# Mutating a minibinder against a DUF4871 protein

The target is a DUF4871 domain-containing protein from Bacillales.

Target sequence: MKFFILLILATMLVSCSKDTNIPKNVTQSESQSDDVPSFFNLSVIKNVDWKESEVFTYEGLELRGIPGKVGILSTPWKAGVNNKYMWHFFGDNIPSGKLTVIAVQEGTNKVSKALTDDGGSHMWVSPYGSVPKAVNGHTDIPANMMLPNKGKWVLNAYIGKELFGQIVVDVQ

Starting binder: MSEREMKLIRATVDADRADEGIAAVLREHGVDPDGSGTADPDKFWAVQLKPATEDGREVYNITIVYYEAAA

In silico complex, binder last:
Amino acid sequence: MKFFILLILATMLVSCSKDTNIPKNVTQSESQSDDVPSFFNLSVIKNVDWKESEVFTYEGLELRGIPGKVGILSTPWKAGVNNKYMWHFFGDNIPSGKLTVIAVQEGTNKVSKALTDDGGSHMWVSPYGSVPKAVNGHTDIPANMMLPNKGKWVLNAYIGKELFGQIVVDVQ
Amino acid sequence: MSEREMKLIRATVDADRADEGIAAVLREHGVDPDGSGTADPDKFWAVQLKPATEDGREVYNITIVYYEAAA
């Protein structure tokens, strides 16, 4: 039956006690900034130094960030390109919980997701579970990441709900 | 993650064919042979690219980081 148009869609053919009103697709894509995690406040970027964060070495790996505190794999950023990074956290008092990354663009103060799932979909919270318990003052977690636009971005890393560190990246 | 060791591979690949070079290094070392590393955190790998010049050619000095089960 190539007239499976009846397949549901269309008109009076499908009018059981309710309309064929496909629920108006309320476009649920309300601005992404409306679902920003509630523990985030833009004041945390007030004193950001908008220079690409420095590179340091940890066990042969080059990280961009704050030595002794936080780093990500030091590899180039290109706008709209999903890449693999790792988050490394250092110190004696690393909190428990999941990694949340909230990106803010220099100049515009645009707030963006930065983490992605394996399909490249943006998310606030890492899909890889909680940040592992630190050993000898260090832990790390895998991260797939993408930033949508060129320029300087500050990556605000929260563990649980606690801002742990901030890294400035330069996206080409 | 505490049950896994971070491992590093260092190599040099041509900058204009970096994806092919990286894939060859992964195959040579048996890293993520199934190609599941994005979806499976136990098979995660990442690559750091450092631009360089070698004998007048543009290259990347790369570091691949991945995890192996601790023995």

Every structure, and every gain or loss in binding described here, is a computed estimate rather than a measurement.

## A46L and Q48V

Once A46L and Q48V are in the sequence, predicted affinity is much lower. Both sit on the binder's second strand. In the baseline, A46 rests against target K84, while Q48 hydrogen-bonds to the backbone of target E62 and lies against E62 and L73. The mutant cannot be placed reliably on the target. Valine cannot make glutamine's side-chain hydrogen bond and leucine needs more room than alanine, so either could be responsible. The starting design remains the baseline.

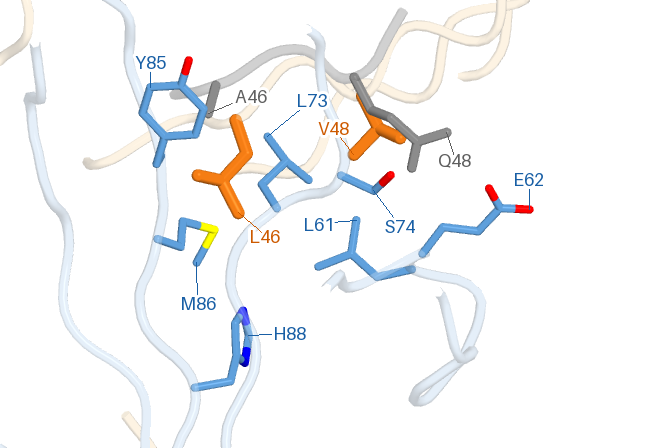
Q48V and A46L, overlaid on the baseline pose near target E62, L73 and M86, with old side chains gray, new ones orange and target residues blue. Dashes in these pictures mark polar contacts in a single prediction; some don't hold up in repeat predictions, and the text doesn't count them.

## M1Y and T38E

Scoring M1Y with T38E suggests poorer binding to the target. At the binder's N-terminus, M1 lies against target P132, I141 and P142; tyrosine leaves this nonpolar patch for K133. In a binder loop, E38 keeps threonine's contact with target D118 and its backbone hydrogen bond to Y128, but neighboring A39 loses touch with D118. Lost packing or a new negative charge beside an aspartate could explain the decline. Neither mutation is kept.

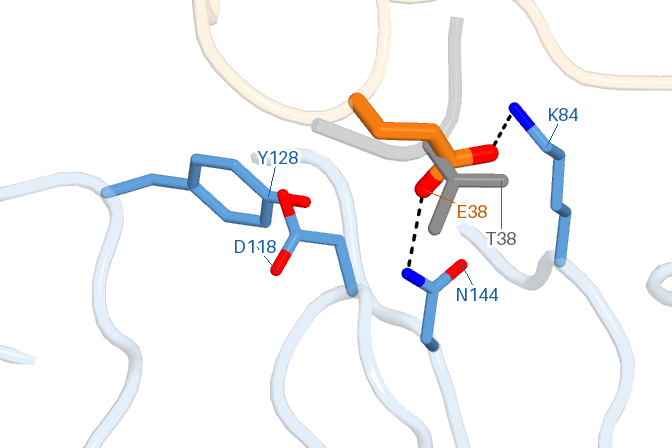
T38E beside target D118 and Y128.

## G37Q and F44H

With G37Q and F44H, the binder is predicted to bind the target more readily. At loop position 37, glycine has no lasting contact, whereas glutamine reaches target D118. F44, also in a loop, lies against target K84, Y85, M86, P142 and A143; the smaller, more polar histidine touches Y128 and P142.

The binder shifts. Its W45 gains packing against target K84, A46 reaches M86, and V47 forms a backbone-to-backbone hydrogen bond with K84. Binder T38 and P41 lose their contacts with target Y128, and A39 leaves D118. The new seating may be the benefit, though neither mutation can be credited alone. This mutant becomes the baseline.

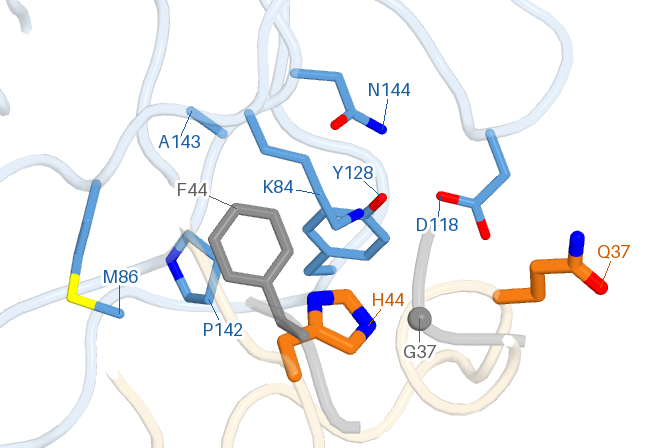
F44H and G37Q among target K84, M86, D118, Y128 and P142.

## L49A

Mutant L49A behaves in the model as a severely compromised binder. L49, on the binder's second strand, lies against target T75 and hydrogen-bonds to it through its backbone. With alanine, no dependable pose emerges. Alanine could make the same backbone bond, so leucine's side chain probably helps hold the strand in place. L49 stays.

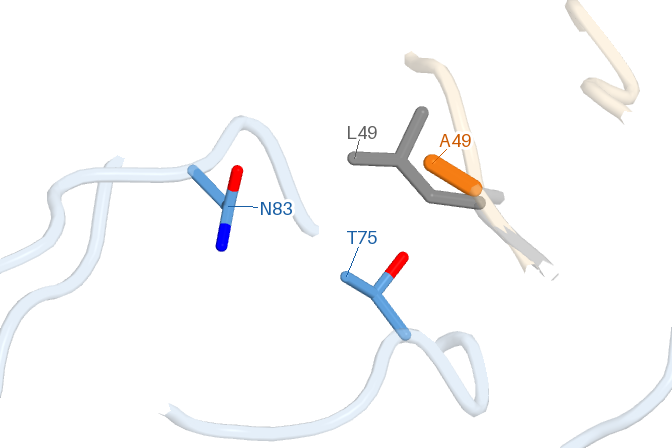
L49A, overlaid on the baseline pose beside target T75 and N83.

## M1R and L49P

M1R and L49P, applied to this binder, yield a far looser predicted binder of the target. Binder M1 only grazes target V135, and arginine finds no stable partner. P49 loses both of leucine's interactions with target T75. Proline lacks a backbone NH and suits strands poorly, which may explain why binder V47 also loses its bond to target K84 and P51 leaves P76. New contacts, from binder R4 to the target D140 backbone and from P41 to Y128 and P142, do not compensate. Both mutations are dropped.

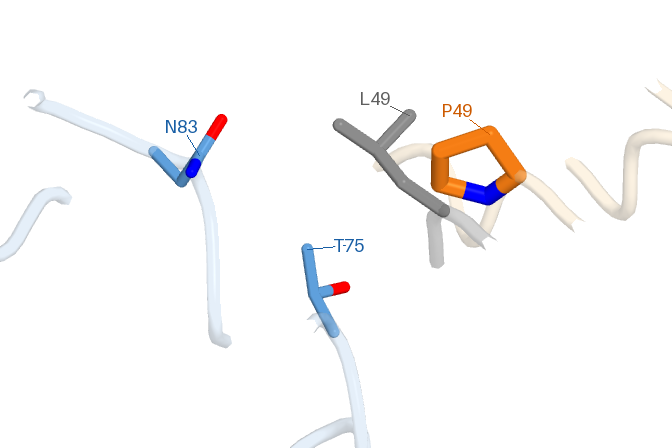
L49P beside target T75 and N83.

## A39G and Q48R

Introduce A39G and Q48R, and the prediction is a steep decline in binding. Binder A39 only brushes target Y128, while Q48 bonds to the target E62 backbone and lies against E62 and L73. The mutant has no reliable pose. Arginine might seem a good partner for E62, but it may fit this spot less well than glutamine, as valine may have earlier. Glycine could also loosen the loop. The baseline stands.

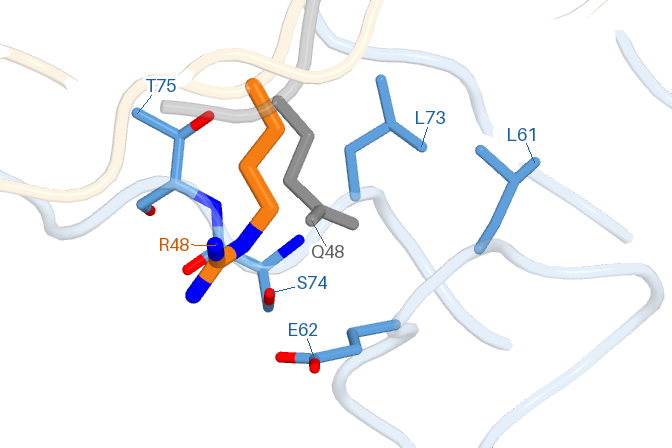
Q48R, overlaid on the baseline pose near target E62, L73 and S74.

## P41V and K50Q

Once P41V and K50Q are in place, affinity is expected to be lower. Binder loop residue P41 has no persistent contact in this baseline, and valine only skims target Y128, P132 and I141. On the second strand, neutral Q50 gives up lysine's salt bridge with target E62. Binder Q48 also stops packing against E62, though it gains a hydrogen bond to S74. The weaker hold on E62 is a plausible cause, and neither mutation is retained.

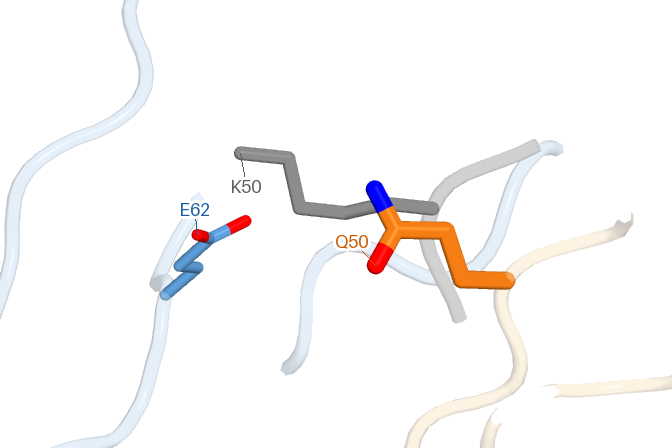
K50Q beside target E62.

## M6R and D42L

Scoring M6R with D42L suggests better binding to the target. On the binder's first strand, M6 lies against target L61. Arginine instead forms salt bridges with target E59 and D140 and a hydrogen bond with H138, a good match for a long, positive side chain. Loop position 42 makes no steady contact as either aspartate or leucine. Binder Q37 gains a hydrogen bond to target N144, and P41 settles against P132. R6 is the likelier contributor, but an indirect effect of L42 cannot be excluded. Both join the baseline.

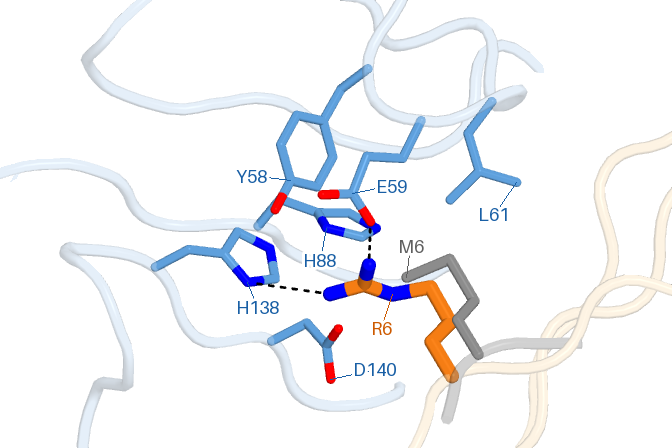
M6R among target E59, L61, H138 and D140.

## V47A

With V47A, the binder is modelled as binding the target more readily. V47, on the second strand, makes a backbone-to-backbone hydrogen bond with target K84. Alanine loses it and only lightly touches target L73, T75 and K84. These contacts do not explain the gain, although a smaller side chain may let the strand settle more comfortably. A47 is carried forward.

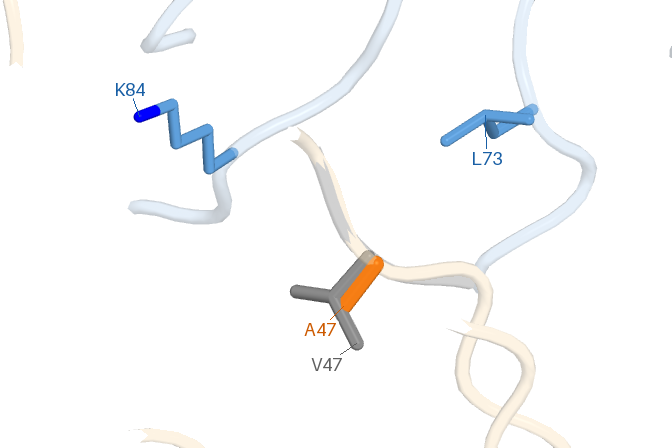
V47A near target L73 and K84.

## L49F

Mutant L49F behaves in the prediction as a badly compromised binder. Phenylalanine keeps leucine's backbone hydrogen bond and packing with target T75, so the local contacts do not account for the loss. Farther away, binder Q37 loses its hydrogen bonds to target T116 and N144 and its packing on Y128, while S36 gains a bond to K84. The larger ring may alter how the binder sits and displace that loop. Leucine is retained.

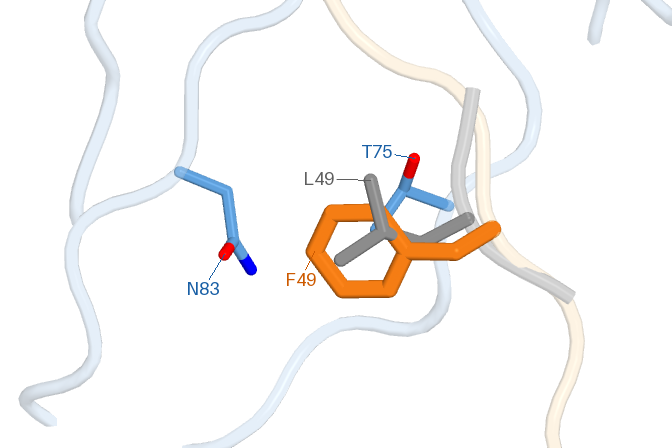
L49F beside target T75 and N83.

## A47K

A47K, applied to this binder, yields a much looser binder of the target in the model. Where alanine sits lightly against target L73, T75 and K84, lysine leaves the binder without a trustworthy pose. Its charge could be repelled by K84, and its length may be unwelcome where alanine already outperforms valine. The baseline keeps A47.

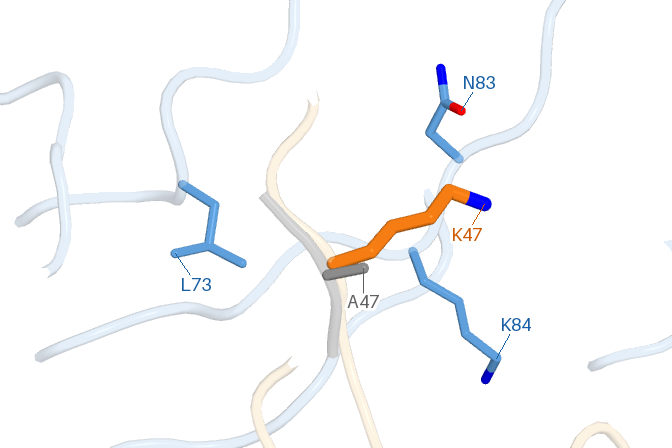
A47K near target L73, N83 and K84.

## L49Y and T63E

Introduce L49Y and T63E, and what you get is a sharp decline in computed binding. In the baseline, L49 holds target T75, and T63, on the third strand, just grazes target G60 and L61. The mutant cannot be positioned with confidence. Tyrosine may share phenylalanine's difficulty at 49, while E63 would bring a charge close to nonpolar L61. Both are set aside.

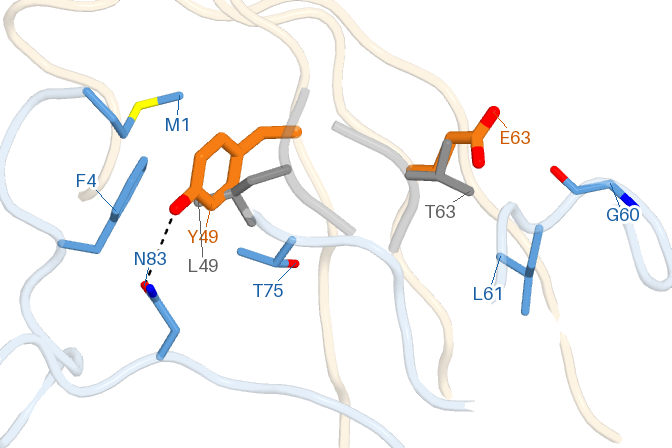
L49Y and T63E, with target G60, L61, T75 and N83.

## L8A and R10L

Once L8A and R10L are in the sequence, predicted affinity is far lower. On the binder's first strand, L8 covers target G60 and L61, and R10 hydrogen-bonds to the G60 backbone. Neither replacement keeps a stable contact: alanine is probably too short, and leucine's side chain cannot donate a hydrogen bond. On the third strand, V65 also loses its packing on target M86, and Y67 on D140. The baseline is unchanged.

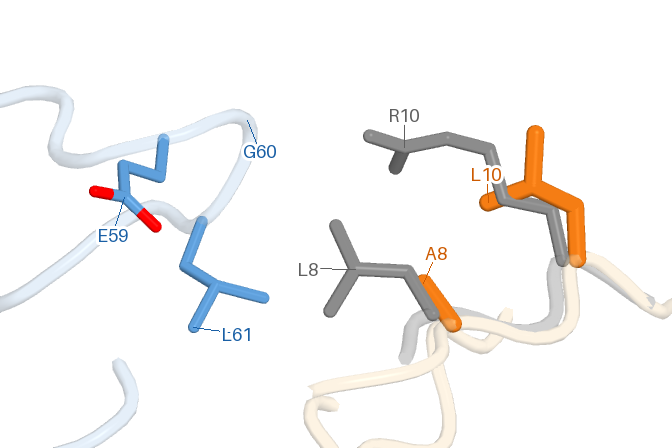
L8A and R10L beside target E59, G60 and L61.

## L8V and P51A

Scoring L8V with P51A suggests much poorer binding to the target. Binder L8 lies on target G60 and L61, and P51, on the second strand, rests against target P76. No convincing pose is found for the mutant. Both mutations trim a nonpolar contact residue, and alanine also removes proline's rigidity, but their effects cannot be separated. Neither is kept.

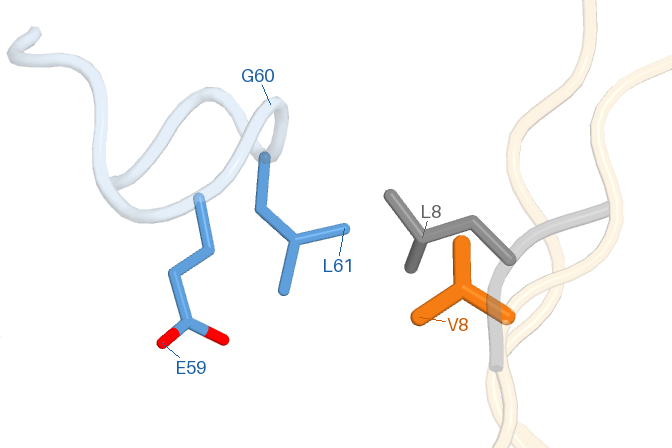
L8V beside target E59, G60 and L61.

## R4Y

With R4Y, the binder is predicted to bind the target far less readily. R4, on the first strand, forms a salt bridge with target D140; uncharged tyrosine makes no lasting contact. Binder Q37 also loses its hydrogen bonds to the target T116 and D118 backbones and its packing on P127. This single mutation suggests that the salt bridge helps position the whole binder. R4 stays.

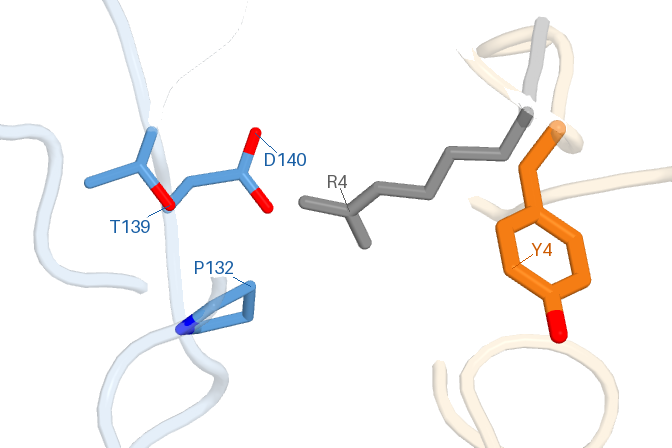
R4Y near target P132, T139 and D140.

## A46I and L49A

The mutant carrying A46I and L49A behaves computationally as a heavily compromised binder. It adopts a different pose. Binder I46 keeps alanine's contacts with target K84 and M86 and adds L73, but A49 leaves target T75 for L9. L49A was already damaging alone in an earlier baseline, so this says little about isoleucine beyond its failure to rescue the design. Both mutations are discarded.

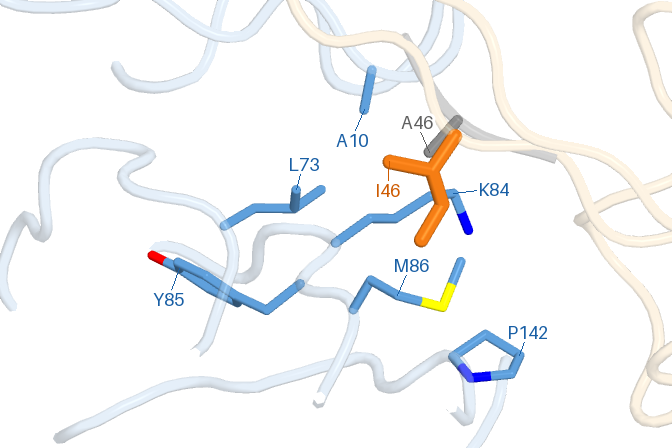
A46I near target L73, K84 and M86, with the baseline binder overlaid on the new pose.

## Q37S and A47E

Q37S and A47E, applied to this binder, yield a far looser predicted binder of the target. Binder Q37 hydrogen-bonds to target N144 and the backbones of T116 and D118, and lies against D117, D118, P127 and Y128. The shorter serine makes just a hydrogen bond to D118. Binder E47 replaces alanine's light contacts with a backbone bond to target T75. Binder P41 leaves target P132, and Y67 shifts its packing from D140 to M86. Losing glutamine's network is a likely cost, though glutamate may also be too large at 47. The baseline holds.

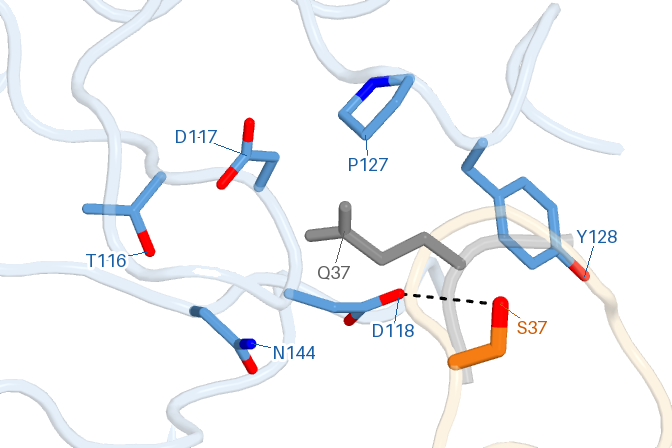
Q37S among target T116, D117, D118, P127, Y128 and N144.

## What this target wants from a binder

The best design carries M6R, G37Q, D42L, F44H and V47A. It is predicted to bind far better than the starting binder, with a confidently modelled interface.

Final sequence: MSERERKLIRATVDADRADEGIAAVLREHGVDPDGSQTADPLKHWAAQLKPATEDGREVYNITIVYYEAAA

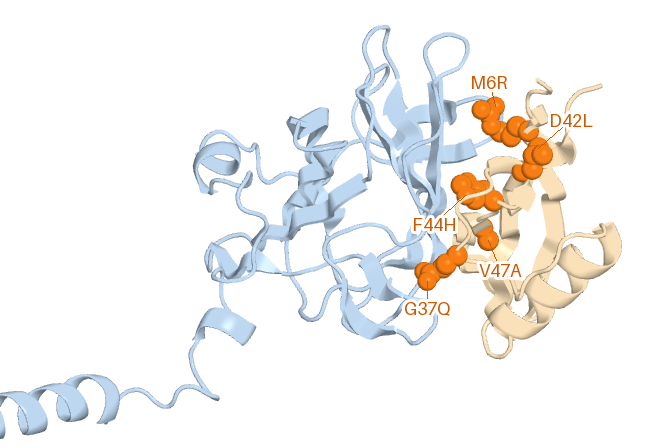
The final complex, with the target pale blue, the binder pale orange and the mutated side chains as orange spheres.

The predictions favor positive side chains facing the target's acidic residues: binder R4 at D140, R6 between E59 and D140, and K50 at E62. They also favor side chains that can hydrogen-bond to the target's backbone: binder R10 at G60, Q48 at E62, and Q37 at T116 and D118.

Nonpolar packing in the preferred design comes from binder L8 on target G60 and L61, A46 on K84 and M86, L49 on T75, P51 on P76, and V65 on L61 and M86. Binder P41, H44, W45 and Y67 add contacts with target P132, Y128 and P142, K84, and D140, respectively.

Size appears to matter most on the second strand, where the predictions favor alanine at 47 and leucine at 49. They argue against lysine at 47, against a smaller or aromatic residue at 49, and against trading R4 for tyrosine. Shortening L8 or Q37, or replacing R10, Q48, K50 or P51, also looks unfavorable, although that evidence comes only from paired mutations.